Researcher: The target is an Arm DNA-binding domain-containing protein from Mucilaginibacter.

Target sequence: MKTSQSFGVHFSIKKGREKEDGKTKVYASVTVNKEKVIIALPHFVNAESWDKGRGCVKVRLPEAKESNTYLEQVRFTITTY

Starting nanobody, numbered sequentially along the chain: QVQLQESGGGLVQAGGSLRLSCAVSGSTFSIINEDWYRQAPGKQRELVASLLRSGVTNYADSVKGRFTITRDNAKNTVYLQMNSLKPEDTAVYYCHADSQSRRPGYDEEDYWGQGTQVTVSS

Computed backbone of the complex, before any changes:
């Protein structure tokens, strides 16, 4: 249940963790107050296509629409649950 | 803290099979996912198989259908079953885990085994 607590969801990848095709796992960092929980998502993205500052696939790339829609669905699920 | 110890590497002929084991000890409750990586001479280390806490797996395309990552929770051991081995599978194989930090609010921590050599002869 959500209250007036601090709550955040951020997506990230880790460098040097790629498969041979350049794809890597996406992590979700869920913060509630000072507690942080890291979840490994069943979602792989091209590491070279990742926008670290925005926490998503670079929006101008063809693959961005599908991947970033998925990430926003994950964020919505985490924040409404 | 998590500790990882690989075993099961060796020399095998092409077409053969090998099972790698990774004994996992320490704060295993904090583990987010467990993986196998490999590194061939002169190449970058690459992810071969990943096992998420949810049980979802992912594999490099070059090993799909031949390799299987599994976990035995009773033994705290992760396996990589490697079938239909090819010379290009020759590499040092590393067990890896991501774990929640023991410090509240800190990022996850990486733990690596020391590696086990797999050599596939033609």
């Amino acid at each position: 249940m959500k209250t007036s607590q601090s709550f955040g969801v951020h997506f990230s990848i880790k460098k040097g963790r790629e498969k041979e095709d350049g794809k890597t796992k996406v992590y979700a960092s869920v913060t509630v107050n000072k507690e942080k929980v890291i979840i490994a998502l069943p979602h792989f993205v091209n590491a070279e296509s990742w926008d670290k500052g925005r926490g998503c696939v670079k929006v101008r790339l063809p693959e961005a629409k599908e991947s970033n829609t998925y990430l926003e669905q994950v964020r919505f699920t985490i924040t409404t649950y | 803290q998590v500790q990882l110890q690989e075993s099961g590497g060796g020399l095998v002929q092409a077409g053969g099979s090998l099972r790698l084991s990774c004994a996992v000890s320490g704060s295993t409750f904090s583990i987010i996912n467990e993986d196998w990586y490999r590194q061939a001479p002169g190449k970058q280390r690459e992810l071969v198989a990943s096992l998420l806490r949810s049980g979802v797996t992912n594999y490099a395309d070059s090993v799909k259908g031949r390799f299987t990552i599994t976990r035995d929770n009773a033994k705290n051991t992760v396996y990589l079953q490697m079938n239909s081995l090819k010379p290009e599978d020759t590499a040092v194989y590393y067990c890896h885990a991501d774990s929640q930090s023991r410090r509240p609010g800190y990022d996850e921590e990486d733990y690596w085994g020391q590696g086990t050599q797999v050599t596939v002869s033609s």

Modeller: Every structure and every effect on binding here is computed, not measured.

Researcher: The binder's D110, in CDR3, forms salt bridges with the target's K14 and R17. What does D110W do?

Modeller: It is predicted to bind far worse than the starting design, and no reliable complex emerges. Tryptophan probably puts a bulky, neutral ring where these basic residues favor a carboxylate.

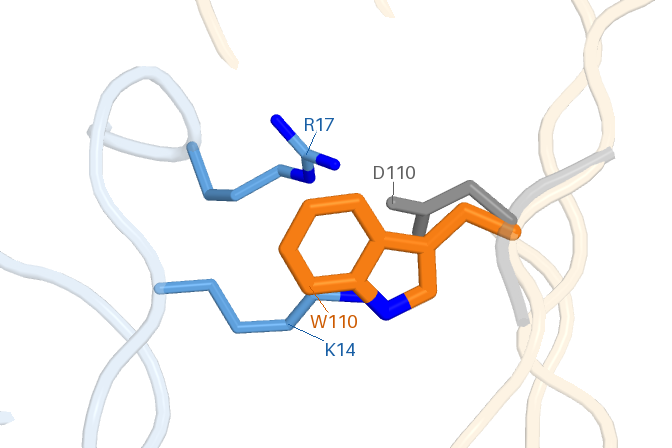
D110W overlaid on the earlier pose near target K14 and R17, with the old side chain gray, the new one orange and target residues blue. These views use one predicted model apiece and draw its polar contacts as dashes; the text goes by what most predictions agree on, which may be fewer bonds.

Researcher: What about N58D and Y59L in CDR2, with Y106E in CDR3? N58 hydrogen-bonds to the target's K19 and rests against its F44, while the tyrosines only graze target K19 and K36, respectively.

Modeller: This mutant scores far below the starting design. Its placement on the target is uncertain, so the loss cannot be traced to a particular mutation.

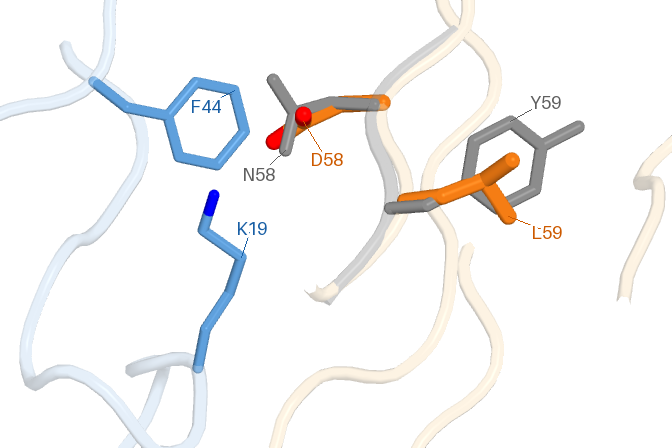
N58D and Y59L overlaid on the earlier pose, with target K19 and F44.

Researcher: In CDR2, L52 lies against the target's K25, A40 and P42. How does L52I fare?

Modeller: Predicted affinity increases, and this becomes the best design so far. Isoleucine touches the same residues, so the contacts alone don't explain the gain. Branching closer to the backbone may fit this largely nonpolar patch more snugly.

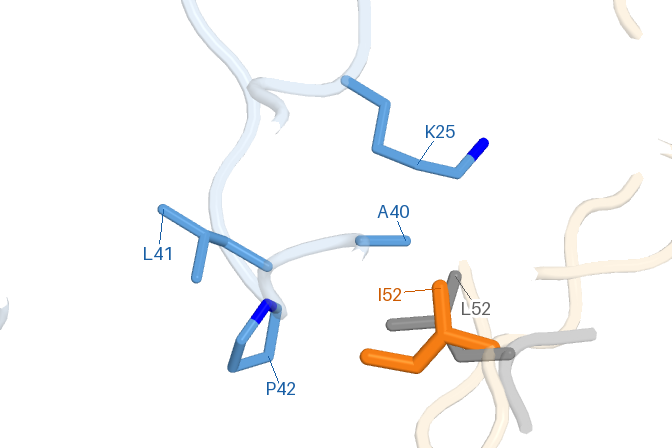
L52I beside target K25, A40, L41 and P42.

Researcher: With I52 carried forward, what about D110E, which lengthens the acid paired with the target's K14 and R17?

Modeller: It is predicted to weaken binding greatly. Glutamate keeps the salt bridge to R17 but loses K14. With these neighbors, the extra methylene seems to misplace the charge, so preserving charge is not enough.

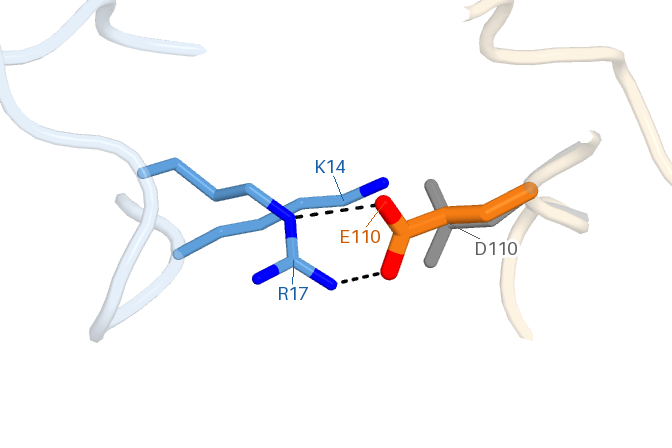
D110E with target K14 and R17.

Researcher: Consider N33Y in CDR1, with S50D and I52L in CDR2. N33 leans on the target's K25, S50 hydrogen-bonds to it, and I52 covers it along with A40 and P42.

Modeller: The mutant is far inferior by the score to the best design so far, with no dependable binding mode. Changing so much around one lysine may crowd it, though the individual effects are unresolved.

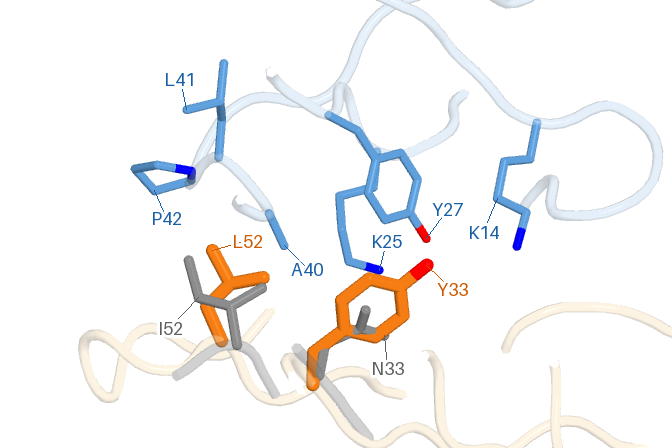
I52L and N33Y overlaid on the earlier pose around target K25, Y27, A40 and P42.

Researcher: What if N33K joins G105R and D107P in CDR3? N33 touches the target's K25, G105 skims target K34, E35 and K36, and D107 forms a salt bridge with K36.

Modeller: Predicted affinity decreases sharply, and the complex is poorly defined. Adding positive charges and removing an acid plausibly clashes with this lysine-rich surface, and proline may also distort the loop.

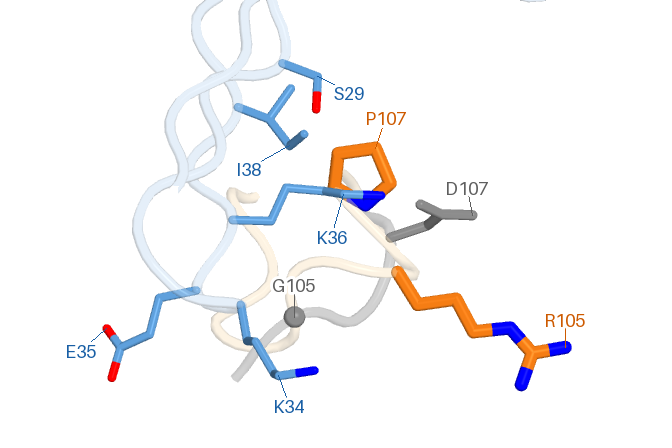
G105R and D107P overlaid on the earlier pose near target K34, E35, K36 and I38.

Researcher: How about I32M, I52V and V56I? In CDR1, I32 sits against the target's I38 and A40. In CDR2, I52 meets target K25, A40 and P42, and V56 also meets P42.

Modeller: Together they are predicted to bind much worse than the best design so far, without a trustworthy docking arrangement. All remain hydrophobic, which suggests that shape matters here as well as greasiness.

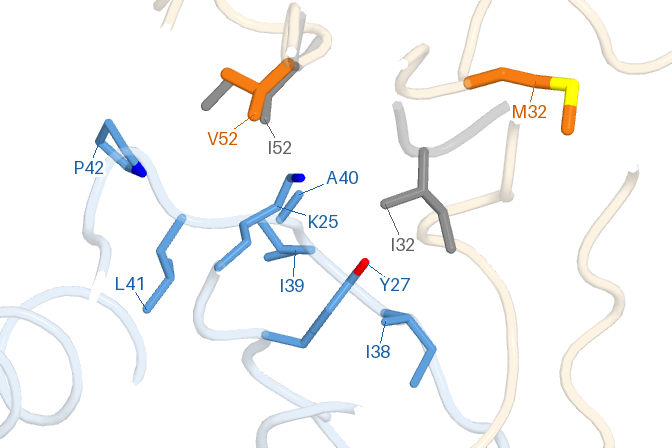
I52V and I32M overlaid on the earlier pose near target K25, I38, A40 and P42.

Researcher: And N33Y, I52A and P104F? N33 contacts the target's K25, I52 spans its K25, A40 and P42, and P104 in CDR3 rests on its E35.

Modeller: That combination scores far below the best design so far and has no convincing position on the target. Alanine could leave a gap and the aromatic rings could crowd their neighbors, but these effects cannot be separated.

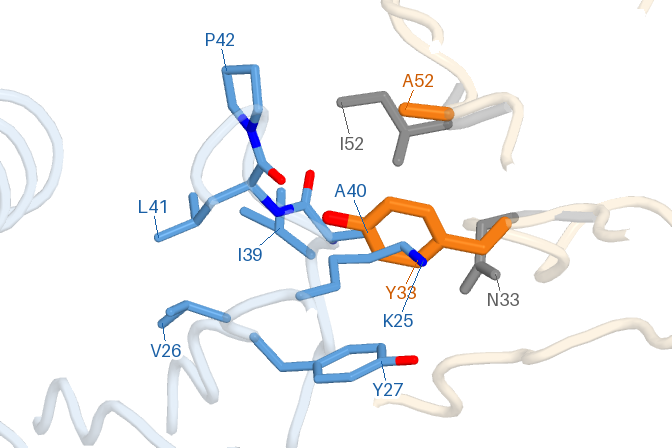
N33Y and I52A overlaid on the earlier pose near target K25, Y27, A40 and P42.

Researcher: E108 in CDR3 lies along the target's K14 and I38 and forms a salt bridge with K14. What happens with E108M?

Modeller: Predicted affinity is essentially unchanged, so the mutation is not kept. Methionine gives up the salt bridge, still touches K14 and I38, and reaches the target's Y27. The binder's D107 also settles against I38. The added packing may offset the lost charge pair.

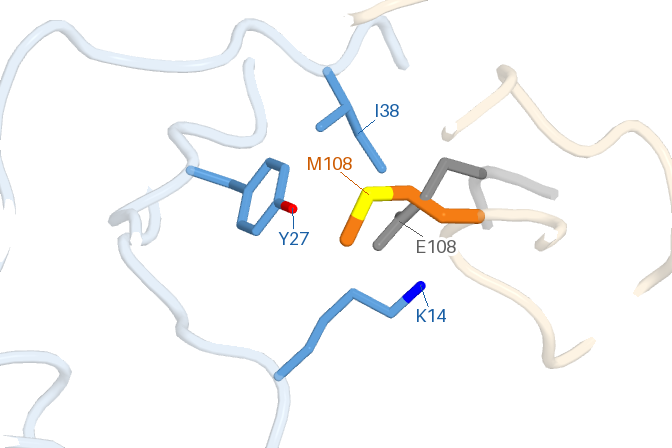
E108M among target K14, Y27 and I38.

Researcher: What about N33W, Q100W and P104W? N33 touches the target's K25 and P104 its E35. Q100, in CDR3, lies against target V37 and I38 and hydrogen-bonds to the I38 backbone.

Modeller: These are predicted to weaken binding severely, leaving no credible complex. There may be too little room for the tryptophans, and replacing Q100 removes the amide that meets the target's strand.

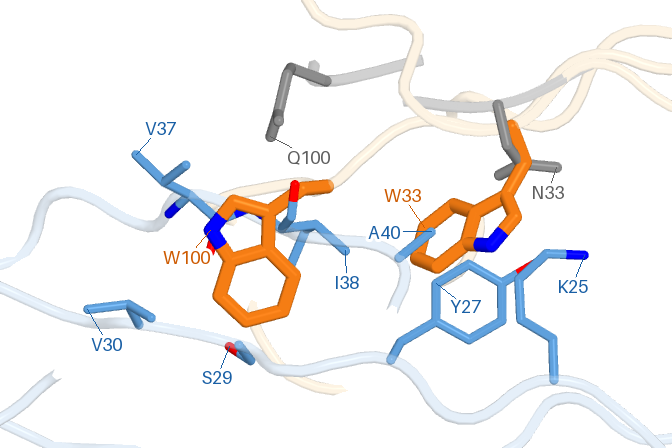
N33W and Q100W overlaid on the earlier pose near target K25, Y27, V37 and I38.

Researcher: Take I32F, I52L and Y59I. I32 contacts the target's I38 and A40, I52 its K25, A40 and P42, and Y59 just brushes its K19.

Modeller: By the score, this mutant is far inferior to the best design so far, and its binding mode is unsettled. It restores the less favored leucine, and phenylalanine may be too large at 32, but neither is isolated as the cause.

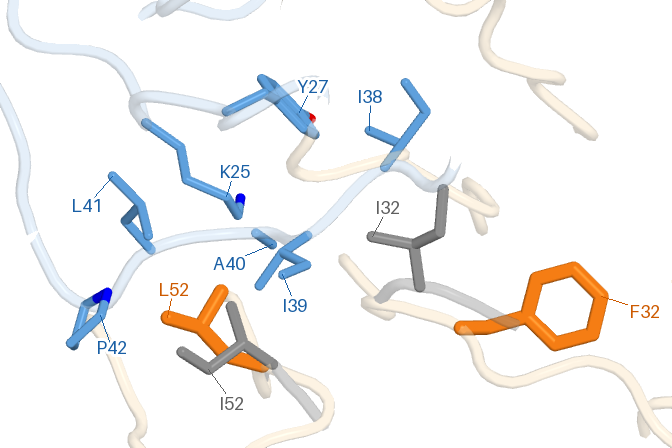
I52L and I32F overlaid on the earlier pose near target K25, I38, A40 and P42.

Researcher: What does N58D do alone, given the asparagine's hydrogen bond to the target's K19 and contact with its F44?

Modeller: It is predicted to bind far worse than the best design so far. Yet aspartate touches both residues and forms a salt bridge with K19, so the contacts don't account for the loss. Stripping water from a charge beside F44 might cost more than the bridge returns.

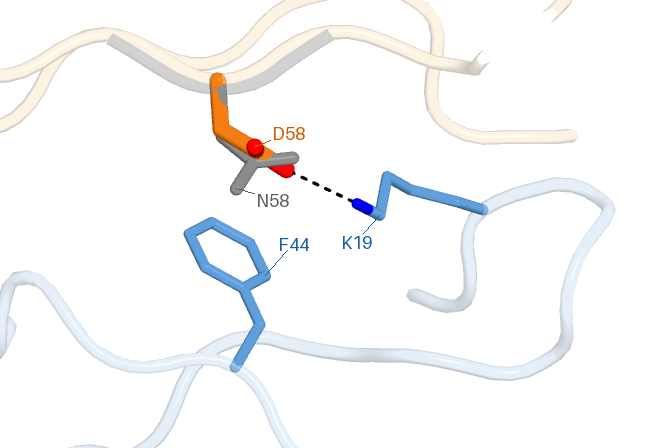
N58D with target K19 and F44.

Researcher: G105 in CDR3 makes only glancing contact with the target's K34, E35 and K36. What about G105P?

Modeller: Predicted affinity decreases steeply. Proline grazes only K36, and the binder's contacts rearrange: Y106 leans on E35 and K36, Q100 hydrogen-bonds to the K36 backbone, and D107 loses its salt bridge to K36. Binder R45 also no longer sits near the like-charged target R17. The loop probably depends on glycine's flexibility, which proline's ring removes.

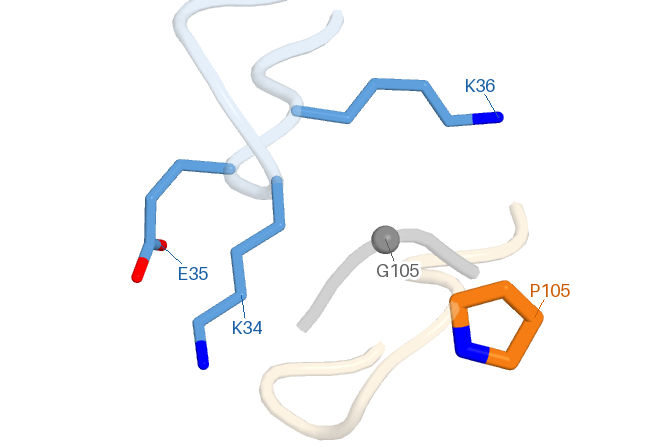
G105P beside target K34, E35 and K36.

Researcher: How does I52V behave alone, where isoleucine contacts the target's K25, A40 and P42?

Modeller: It scores below the best design so far. Valine keeps K25 and A40 but no longer reaches P42. It branches like isoleucine but is a carbon shorter, so this site seems to need length as well as shape.

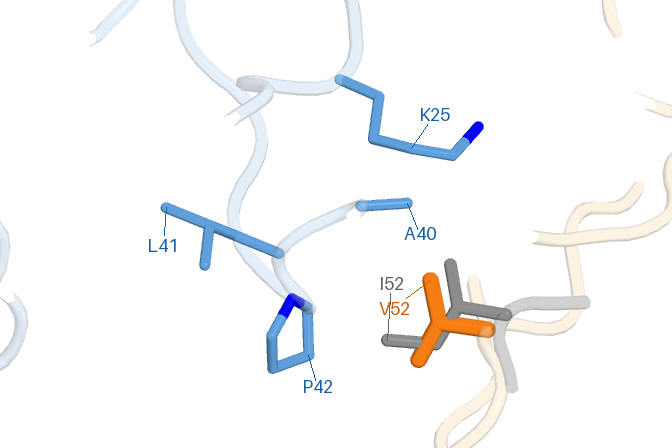
I52V beside target K25, A40, L41 and P42.

Researcher: And N33A, trimming the CDR1 side chain that rests on the target's K25?

Modeller: That is predicted to weaken binding. Alanine only skims K25 and A40. The binder's I32 shifts from A40 to target Y27, I52 loses K25, and D98 gains a salt bridge to K25. Asparagine may help hold that lysine where the surrounding packing works best.

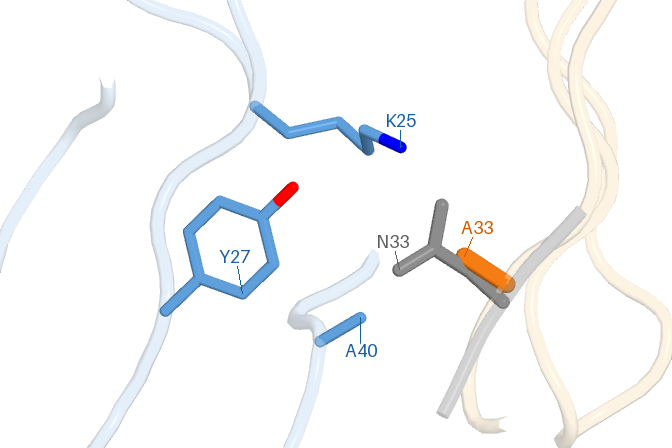
N33A near target K25, Y27 and A40.

Researcher: What does D110P do to the acid that pairs with the target's K14 and R17?

Modeller: The mutant is predicted to bind much worse than the best design so far and cannot be placed with confidence. Like tryptophan, proline removes the charge, a likely shared cause, and it may also strain CDR3.

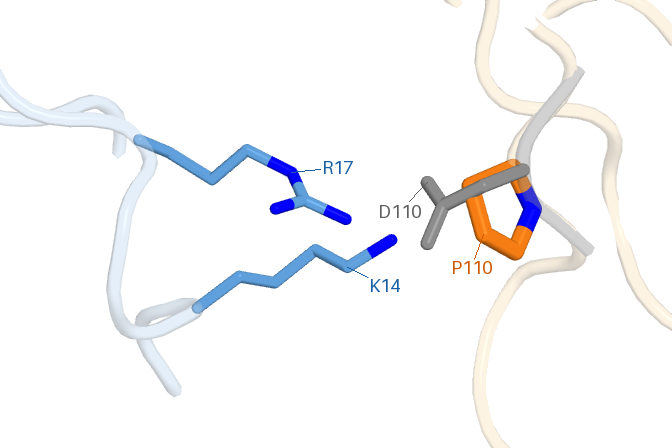
D110P overlaid on the earlier pose, with target K14 and R17.

Researcher: What about S30R, E108M and D110E together? S30, in CDR1, has no persistent target contact. E108 touches the target's K14 and I38 and pairs with K14's charge, while D110 bridges to K14 and R17.

Modeller: The combination scores above the best design so far and replaces it. R30 makes no lasting contact, M108 nestles against K14, Y27 and I38, and E110 pairs with R17. The binder's D107 now forms a salt bridge with K14, while D98 loses that bridge and its packing against Y27. Binder R45 is no longer close to R17.

Alone, E108M makes little difference and D110E scores far worse, so no single mutation can take the credit. D107 taking over K14 may make glutamate acceptable at 110, and the contacts reveal no role for R30.

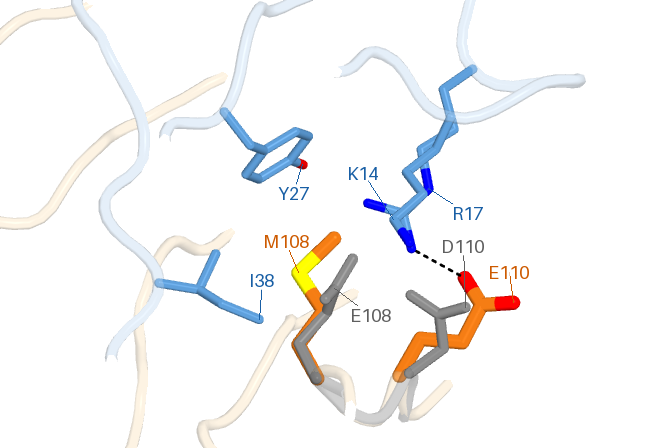
E108M and D110E with target K14, R17, Y27 and I38.

Researcher: Which design is best overall?

Modeller: The one carrying S30R, L52I, E108M and D110E. It is predicted to bind far better than the start, with a confidently modelled interface.

Final sequence: QVQLQESGGGLVQAGGSLRLSCAVSGSTFRIINEDWYRQAPGKQRELVASLIRSGVTNYADSVKGRFTITRDNAKNTVYLQMNSLKPEDTAVYYCHADSQSRRPGYDMEEYWGQGTQVTVSS

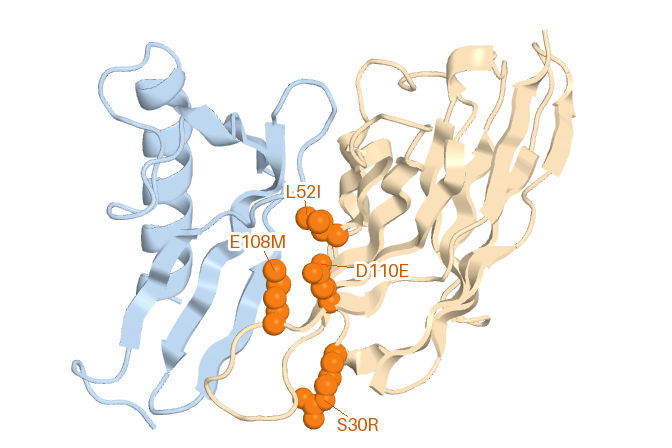
The final complex, with the target pale blue, the binder pale orange and side chains differing from the start as orange spheres.

Researcher: What does this target want from a binder?

Modeller: The predictions favor well-placed acids against its basic residues. In the final design, binder D98 and E110 meet target R17, D107 meets K14, and D35 meets K25. Position 110 appears to need an acid, with the preferred length depending on the rest of the design.

They also favor closely fitted hydrophobic side chains: binder I32 against target I38 and A40, I52 across K25, A40 and P42, and V56 against P42. Isoleucine scores above both leucine and valine at 52, while 108 accepts methionine against target K14, Y27 and I38.

Neutral polar residues complete the modelled interface, with binder N33 and S50 at target K25, N58 at K19 and F44, and Q100 at the I38 backbone. In the framework, Y37 rests on target R17, and L47 makes a backbone hydrogen bond with target E18.

The predictions argue against proline at 105 or 110, tryptophan at 110, aspartate at 58, and trimming 33 or 52. Combinations that put bulky residues at 32, 33, 100 or 104 also score poorly, although the responsible mutations remain uncertain.